The starting design is a 94-residue helical minibinder set against a DNA-binding transcriptional regulator of the MarR family from Paenibacillus. All structures and outcomes here are computed predictions, with no experimental check.

Target: MSKEQNTTLLLNKLLCVSRQLKRSLQVMNIDPNLNNSTISVMFQLEHHSMKMNDIADYLCITLGAATSLVDKLERQHLVERVRSVEDRRIIFVQLTSTGKDKIQSLRNHILSEVRSIFNEVSNEDLQSYIHTAQSLEALLSAYNENVCKTT

Starting binder: SSSSLFFLLKLAIFLFFLFFSDEFEDEDELDEQLDFFVEKLSKFGNLEELLKAANELESMVMSNGDFTDEEKKKARKFFRRLKKQIRKAIRRRQ

Co-folded model of the target and the binder:
Amino acid sequence: MSKEQNTTLLLNKLLCVSRQLKRSLQVMNIDPNLNNSTISVMFQLEHHSMKMNDIADYLCITLGAATSLVDKLERQHLVERVRSVEDRRIIFVQLTSTGKDKIQSLRNHILSEVRSIFNEVSNEDLQSYIHTAQSLEALLSAYNENVCKTT
Amino acid sequence: SSSSLFFLLKLAIFLFFLFFSDEFEDEDELDEQLDFFVEKLSKFGNLEELLKAANELESMVMSNGDFTDEEKKKARKFFRRLKKQIRKAIRRRQ
Repeated sequence: MSKEQNTTLLLNKLLCVSRQLKRSLQVMNIDPNLNNSTISVMFQLEHHSMKMNDIADYLCITLGAATSLVDKLERQHLVERVRSVEDRRIIFVQLTSTGKDKIQSLRNHILSEVRSIFNEVSNEDLQSYIHTAQSLEALLSAYNENVCKTT
Repeated sequence: SSSSLFFLLKLAIFLFFLFFSDEFEDEDELDEQLDFFVEKLSKFGNLEELLKAANELESMVMSNGDFTDEEKKKARKFFRRLKKQIRKAIRRRQ
């Protein structure tokens, strides 16, 4: 098959995998008050606090939509706004202790389901999947850095 | 390259549809996000290329037997709104 045909097939397969991933995550997520954007932001917040602009950029949404999302999470006591020590005009969003507990519980549930899904898959095949995913991630990251650097 | 551009545009549109489009509670909020999305994506090509990518992706989704009738119904509604925003942006430029 040509490179163009293989590229089209790869796109089709990525669409199908993404669709199946969304369906799997919906089955795994038993909290009706958390959606994909919310969960994604909370996972990111485990690594570091984020300014509102950072959240908007991460999700590729407007600042107003990011503010609404954070307001919803704050109303649920999952996140809080904290002023920067270095510049009191800067406000960071971070997980509360309740938010950390919630996302860790969700992570553990997801990992349990993932182990179940791959239970019948050999360790050799798993390693092959990991290498392929790492290669695709690296390729896409390099492209994004060259093309999509914006605020 | 041009092929890489269309691949990434179609993937970006599909991921937005799949993970984000139904997270907006009303049509005005969705339209605002689509306008923002169109603006960001048009920086990597032009609006005509974005419209072409949207049409090609829609065709790929509608012809895919793995998608349910309900998923195709949601996708058709999303693509109609997305293309409306793209065409509106083209008119504003003229």

The binder's first helix lays Phe7, Leu11, Phe14 and Leu18 along the target's helix from Thr7 to Lys22. Its second helix meets the target's Cys60 to Thr62 and, farther along, Val147. Binder Asp22 and Glu71 form salt bridges with target Lys22 and Arg19, respectively.

The first variant combines F24M and M60Q. Binder Phe24, in a loop, grazes target Ile61 and Ala65, while Met60, in the third helix, rests on target Leu11 and Asn12. The predicted verdict is an impaired binder. No reliable pose emerges, though a polar amide may suit that leucine less well than methionine does.

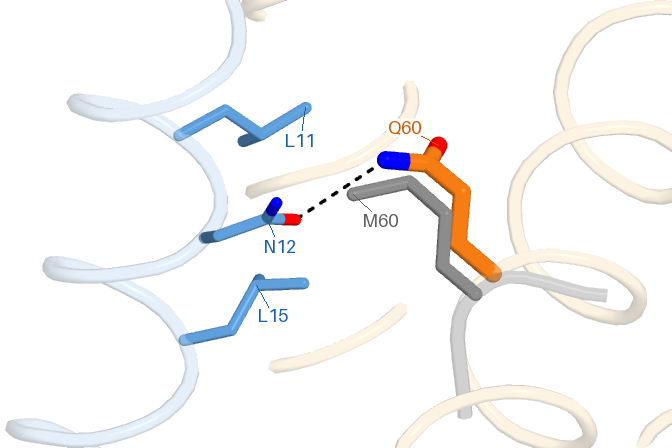
M60Q near target Leu11, Asn12 and Leu15, with the old side chain gray, the new one orange and target residues blue. In every panel, a dashed line is a polar contact in that particular model; some don't hold up in repeat predictions, and the text doesn't count them.

Next come L5A and F14Q in the first helix, where Leu5 brushes target Tyr143 and Phe14 leans on target Leu15. These swaps roughly preserve predicted binding and are not kept. Gln14 still meets Leu15, and binder Leu18 and Met60 join it, perhaps compensating for the lost ring.

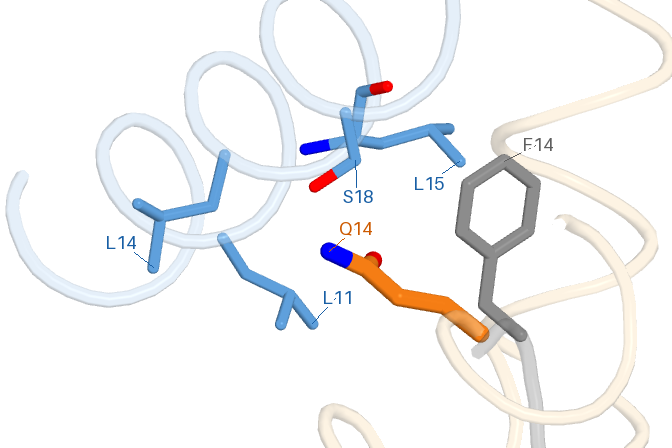
F14Q beside target Leu11, Leu14, Leu15 and Ser18.

L18M and M60N alter binder Leu18, which nestles against target Ser18, Arg19 and Lys22, and Met60, over target Leu11 and Asn12. The modelled hold is far weaker. Without a dependable pose the cause is uncertain, although position 60 has again turned polar.

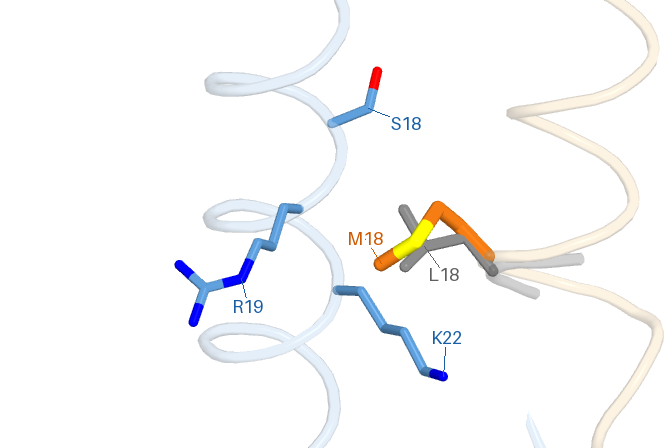
L18M among target Ser18, Arg19 and Lys22.

In F20I with Q33N, binder Phe20 starts against target Leu59, and Gln33 hydrogen-bonds to target Thr62, including its backbone. Predicted binding moves upward, making this the best design so far. Ile20 touches only lightly, while Asn33 keeps the hydrogen bonds. Binder Phe37 now meets target Cys60, and binder Lys40 forms a salt bridge with target Asp57, so the smaller side chains may let the second helix settle closer.

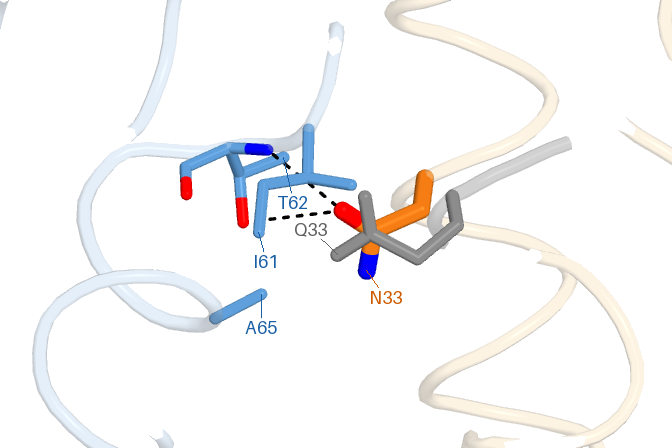
Q33N beside target Ile61, Thr62 and Ala65.

D22M and F36L replace binder Asp22, the partner of target Lys22, and Phe36, which covers the target loop from Cys60 to Thr62. This variant is expected to fall short of the best design so far. Neutral Met22 cannot form the salt bridge, and Leu36 misses Cys60. Either loss could matter.

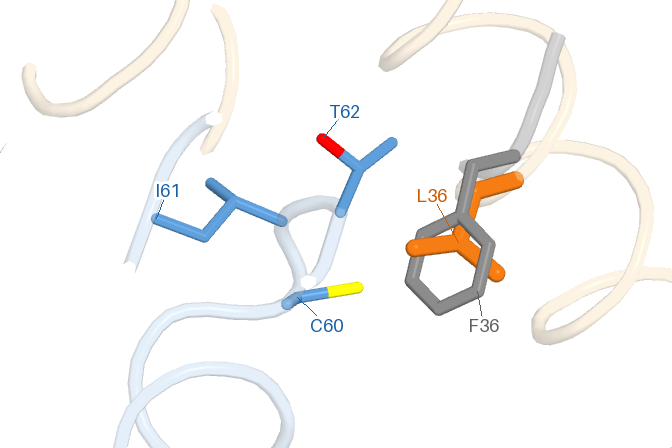
F36L against target Cys60, Ile61 and Thr62.

E29D shortens a second-helix residue that skims target Ala65, and F36M replaces the ring over the target loop. The prediction is a poorer binder. Met36 retains the ring's partners, but Asp29 has no lasting contact and binder Phe37 leaves target Cys60. A flexible chain may support this patch less well than a ring.

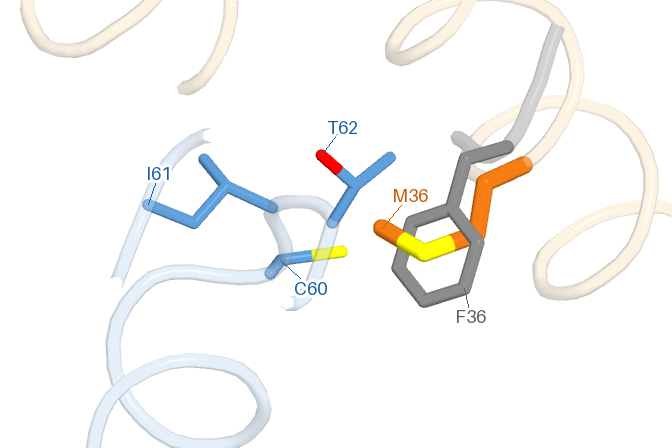
F36M against target Cys60, Ile61 and Thr62.

F16L, F36W and D66E come together. Binder Phe16 grazes target Cys60, Phe36 covers the same loop, and Asp66 has a backbone hydrogen bond with target Arg19. The swaps greatly loosen predicted binding. Tryptophan may be too bulky at position 36, but there is no trustworthy pose to confirm it.

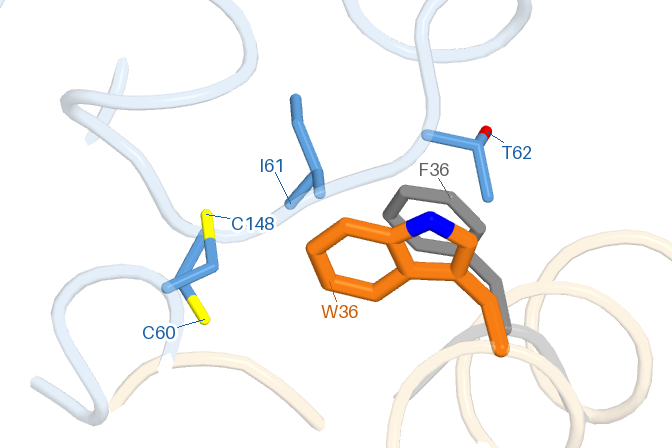
F36W with target Cys60, Ile61, Thr62 and Cys148.

S1V changes the binder's tip, which brushes target Tyr143, and L18S changes the leucine against target Ser18, Arg19 and Lys22. The computed grip is much weaker. Val1 finds no steady partner, and Ser18 of the binder keeps the backbone hydrogen bond to Lys22 but loses the packing. Leucine's fit against the carbon stems of arginine and lysine probably matters.

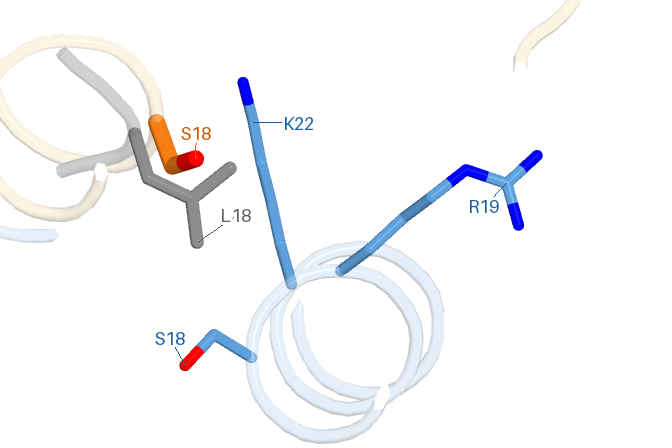
L18S among target Ser18, Arg19 and Lys22.

The next swaps are L5G and E23A. Binder Leu5 skims target Tyr143, while Glu23 lies against target Asn35 and hydrogen-bonds to Ser37 and the backbone of Asn36 and Ser37. Predicted binding goes down. Ala23 makes none of those bonds, and binder Asp22 loses its salt bridge. Glycine may also loosen the first helix.

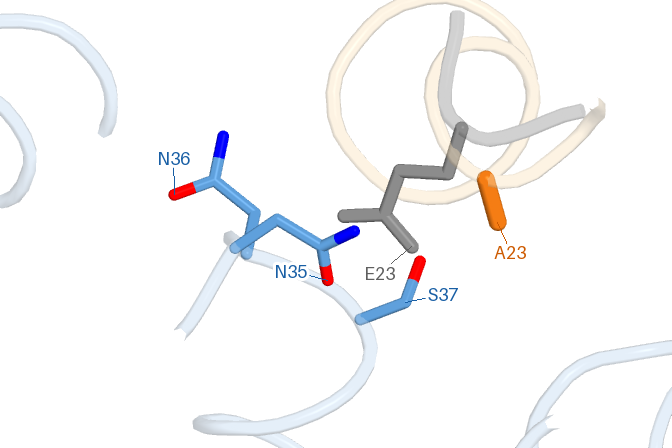
E23A near target Asn35, Asn36 and Ser37.

F7H, E23T and N33Q involve binder Phe7, against target Thr7, Leu10, Leu11 and Leu14; Glu23, bonded to target Asn36 and Ser37; and Asn33, bonded to target Thr62. The variant is expected to trail the best design so far by a wide margin. His7 hydrogen-bonds to target Thr8 but keeps only Leu11 of the leucines, and Thr23 holds only Ser37. Gln33 still bonds to Thr62, yet the contacts with target Cys60 and Asp57 gained alongside Asn33 disappear. These losses plausibly add up.

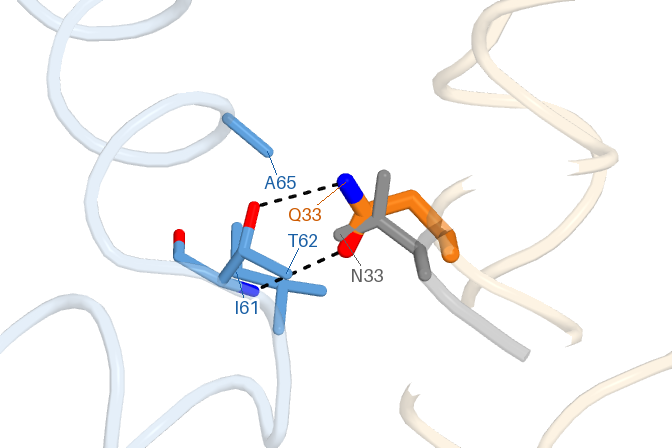
N33Q beside target Ile61, Thr62 and Ala65.

E23L and F24R change the same hydrogen-bonding glutamate and its neighbour, which grazes target Ile61 and Ala65. The computed verdict is a severely impaired binder. Leu23 lies against Ile61 instead, Arg24 finds no stable contact, and binder Phe19 leaves target Lys22 and Asn36. New hydrogen bonds from binder Ser21 and Asp22 apparently cannot make up for this.

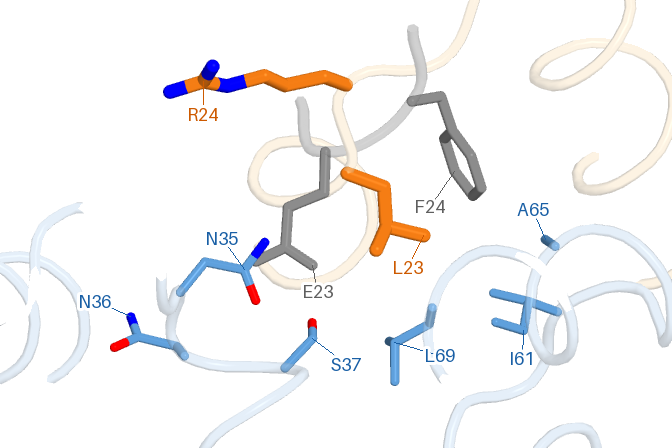
E23L and F24R with target Asn35, Asn36, Ser37, Ile61 and Ala65.

F16A and F36R remove binder rings that respectively brush target Cys60 and cover its loop. Together they sharply weaken predicted binding. No credible pose results, but a long, charged arginine may fit that loop poorly.

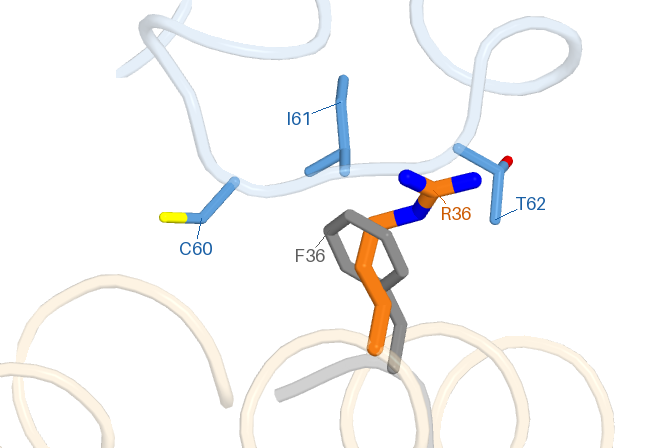
F36R near target Cys60, Ile61 and Thr62.

F24W enlarges the binder ring that skims target Ile61 and Ala65, while F44H replaces a second-helix ring resting on target Val147. The modelled hold is weaker. Trp24 presses on Ile61, but binder Asn33 sits less snugly on target Thr62, and His44 scarcely reaches Val147. Bulk at position 24 may disturb the nearby packing.

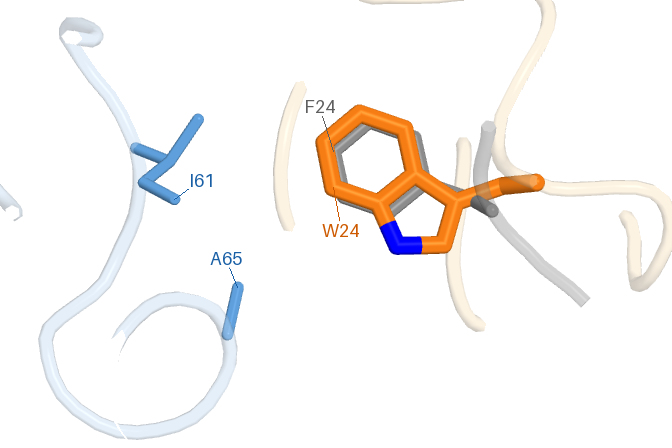
F24W beside target Ile61 and Ala65.

F16W and F36H return to the binder rings that graze target Cys60 and cover its loop. Predicted binding rises, and this becomes the best design so far. Trp16 hydrogen-bonds to the backbone of target Leu59 and Cys60, and His36 to that of Ile61, while still lying against Ile61 and Thr62. Both rings carry an NH that phenylalanine lacks, which probably suits exposed backbone carbonyls, though neither swap is tested alone.

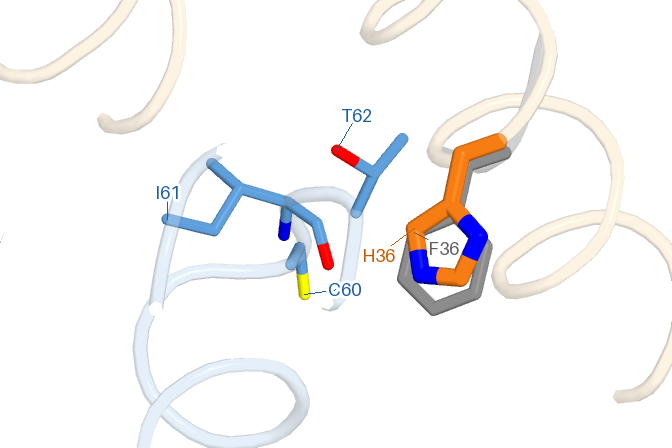
F36H against target Cys60, Ile61 and Thr62.

L8V, E23D and F44R change binder Leu8, against target Leu140 and Tyr143; Glu23, at target Asn35 to Ser37; and Phe44, on target Val147. The variant is expected to surpass the best design so far, and it takes that place. Val8 keeps Tyr143, Asp23 keeps Asn35 and a hydrogen bond to Ser37, and Arg44 hydrogen-bonds to target Asn144. That new bond may help, but with other contacts lost, the gain is not fully explained.

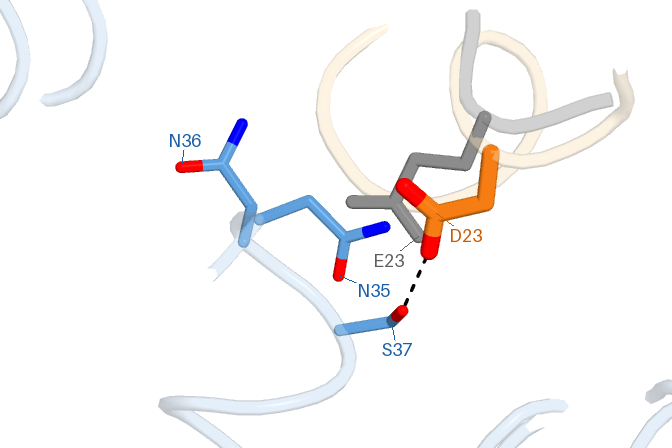
E23D near target Asn35, Asn36 and Ser37.

F24Y and F37G alter binder Phe24, now firmly against target Ile61, and Phe37, on target Cys60. The prediction is a weaker binder. Tyr24 also reaches target Ala65, but Gly37 hardly meets Cys60, and binder Asn33 keeps only its bond to the backbone of target Thr62. Losing a ring and putting glycine in a helix may both unsettle this patch.

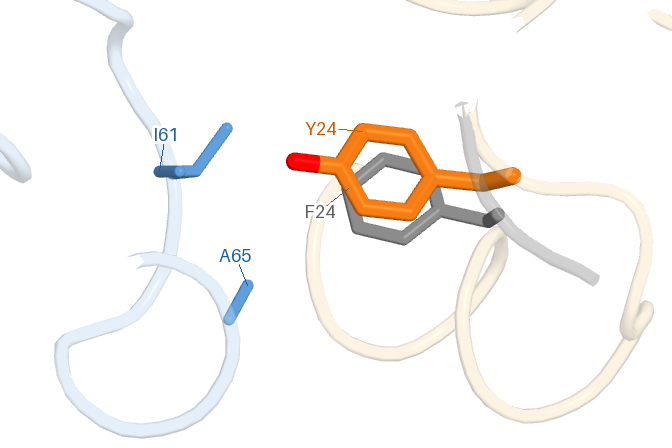
F24Y beside target Ile61 and Ala65.

The best design overall carries L8V, F16W, F20I, E23D, Q33N, F36H and F44R. It is predicted to bind far better than the starting design, with a confidently modelled interface.

Final binder: SSSSLFFVLKLAIFLWFLFISDDFEDEDELDENLDHFVEKLSKRGNLEELLKAANELESMVMSNGDFTDEEKKKARKFFRRLKKQIRKAIRRRQ

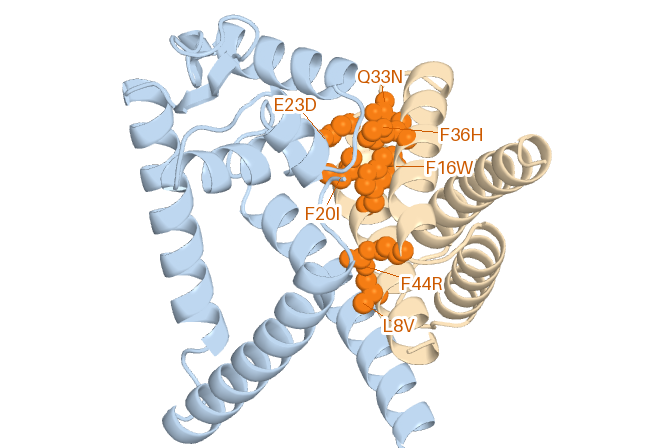
The final complex, with the target pale blue, the binder pale orange and side chains that differ from the start as orange spheres.

Since the swaps come in groups, the preferences at single positions are inferences. Along the target's first helix, the predictions favor nonpolar packing from binder Phe7, Leu11, Leu18 and Met60, with acidic residues at binder positions 22 and 71 facing target Lys22 and Arg19. Position 14 appears to tolerate glutamine. Near target Asn35 to Ser37, they favor a carboxylate at binder position 23 over alanine, threonine or leucine.

Around target Leu59 to Thr62, they favor hydrogen bonds to the backbone from binder Trp16, Asn33 and His36, supported by Ile20, Phe24 and Phe37, with Lys40 pairing with target Asp57. Toward the target's far end, binder Val8 and Arg44 suit Tyr143 and Asn144. The changes to avoid, on these predictions, are serine or methionine at binder position 18, amides at 60, loss of the acid at 22 or 23, glycine at 37, and nonaromatic or oversized side chains at 36.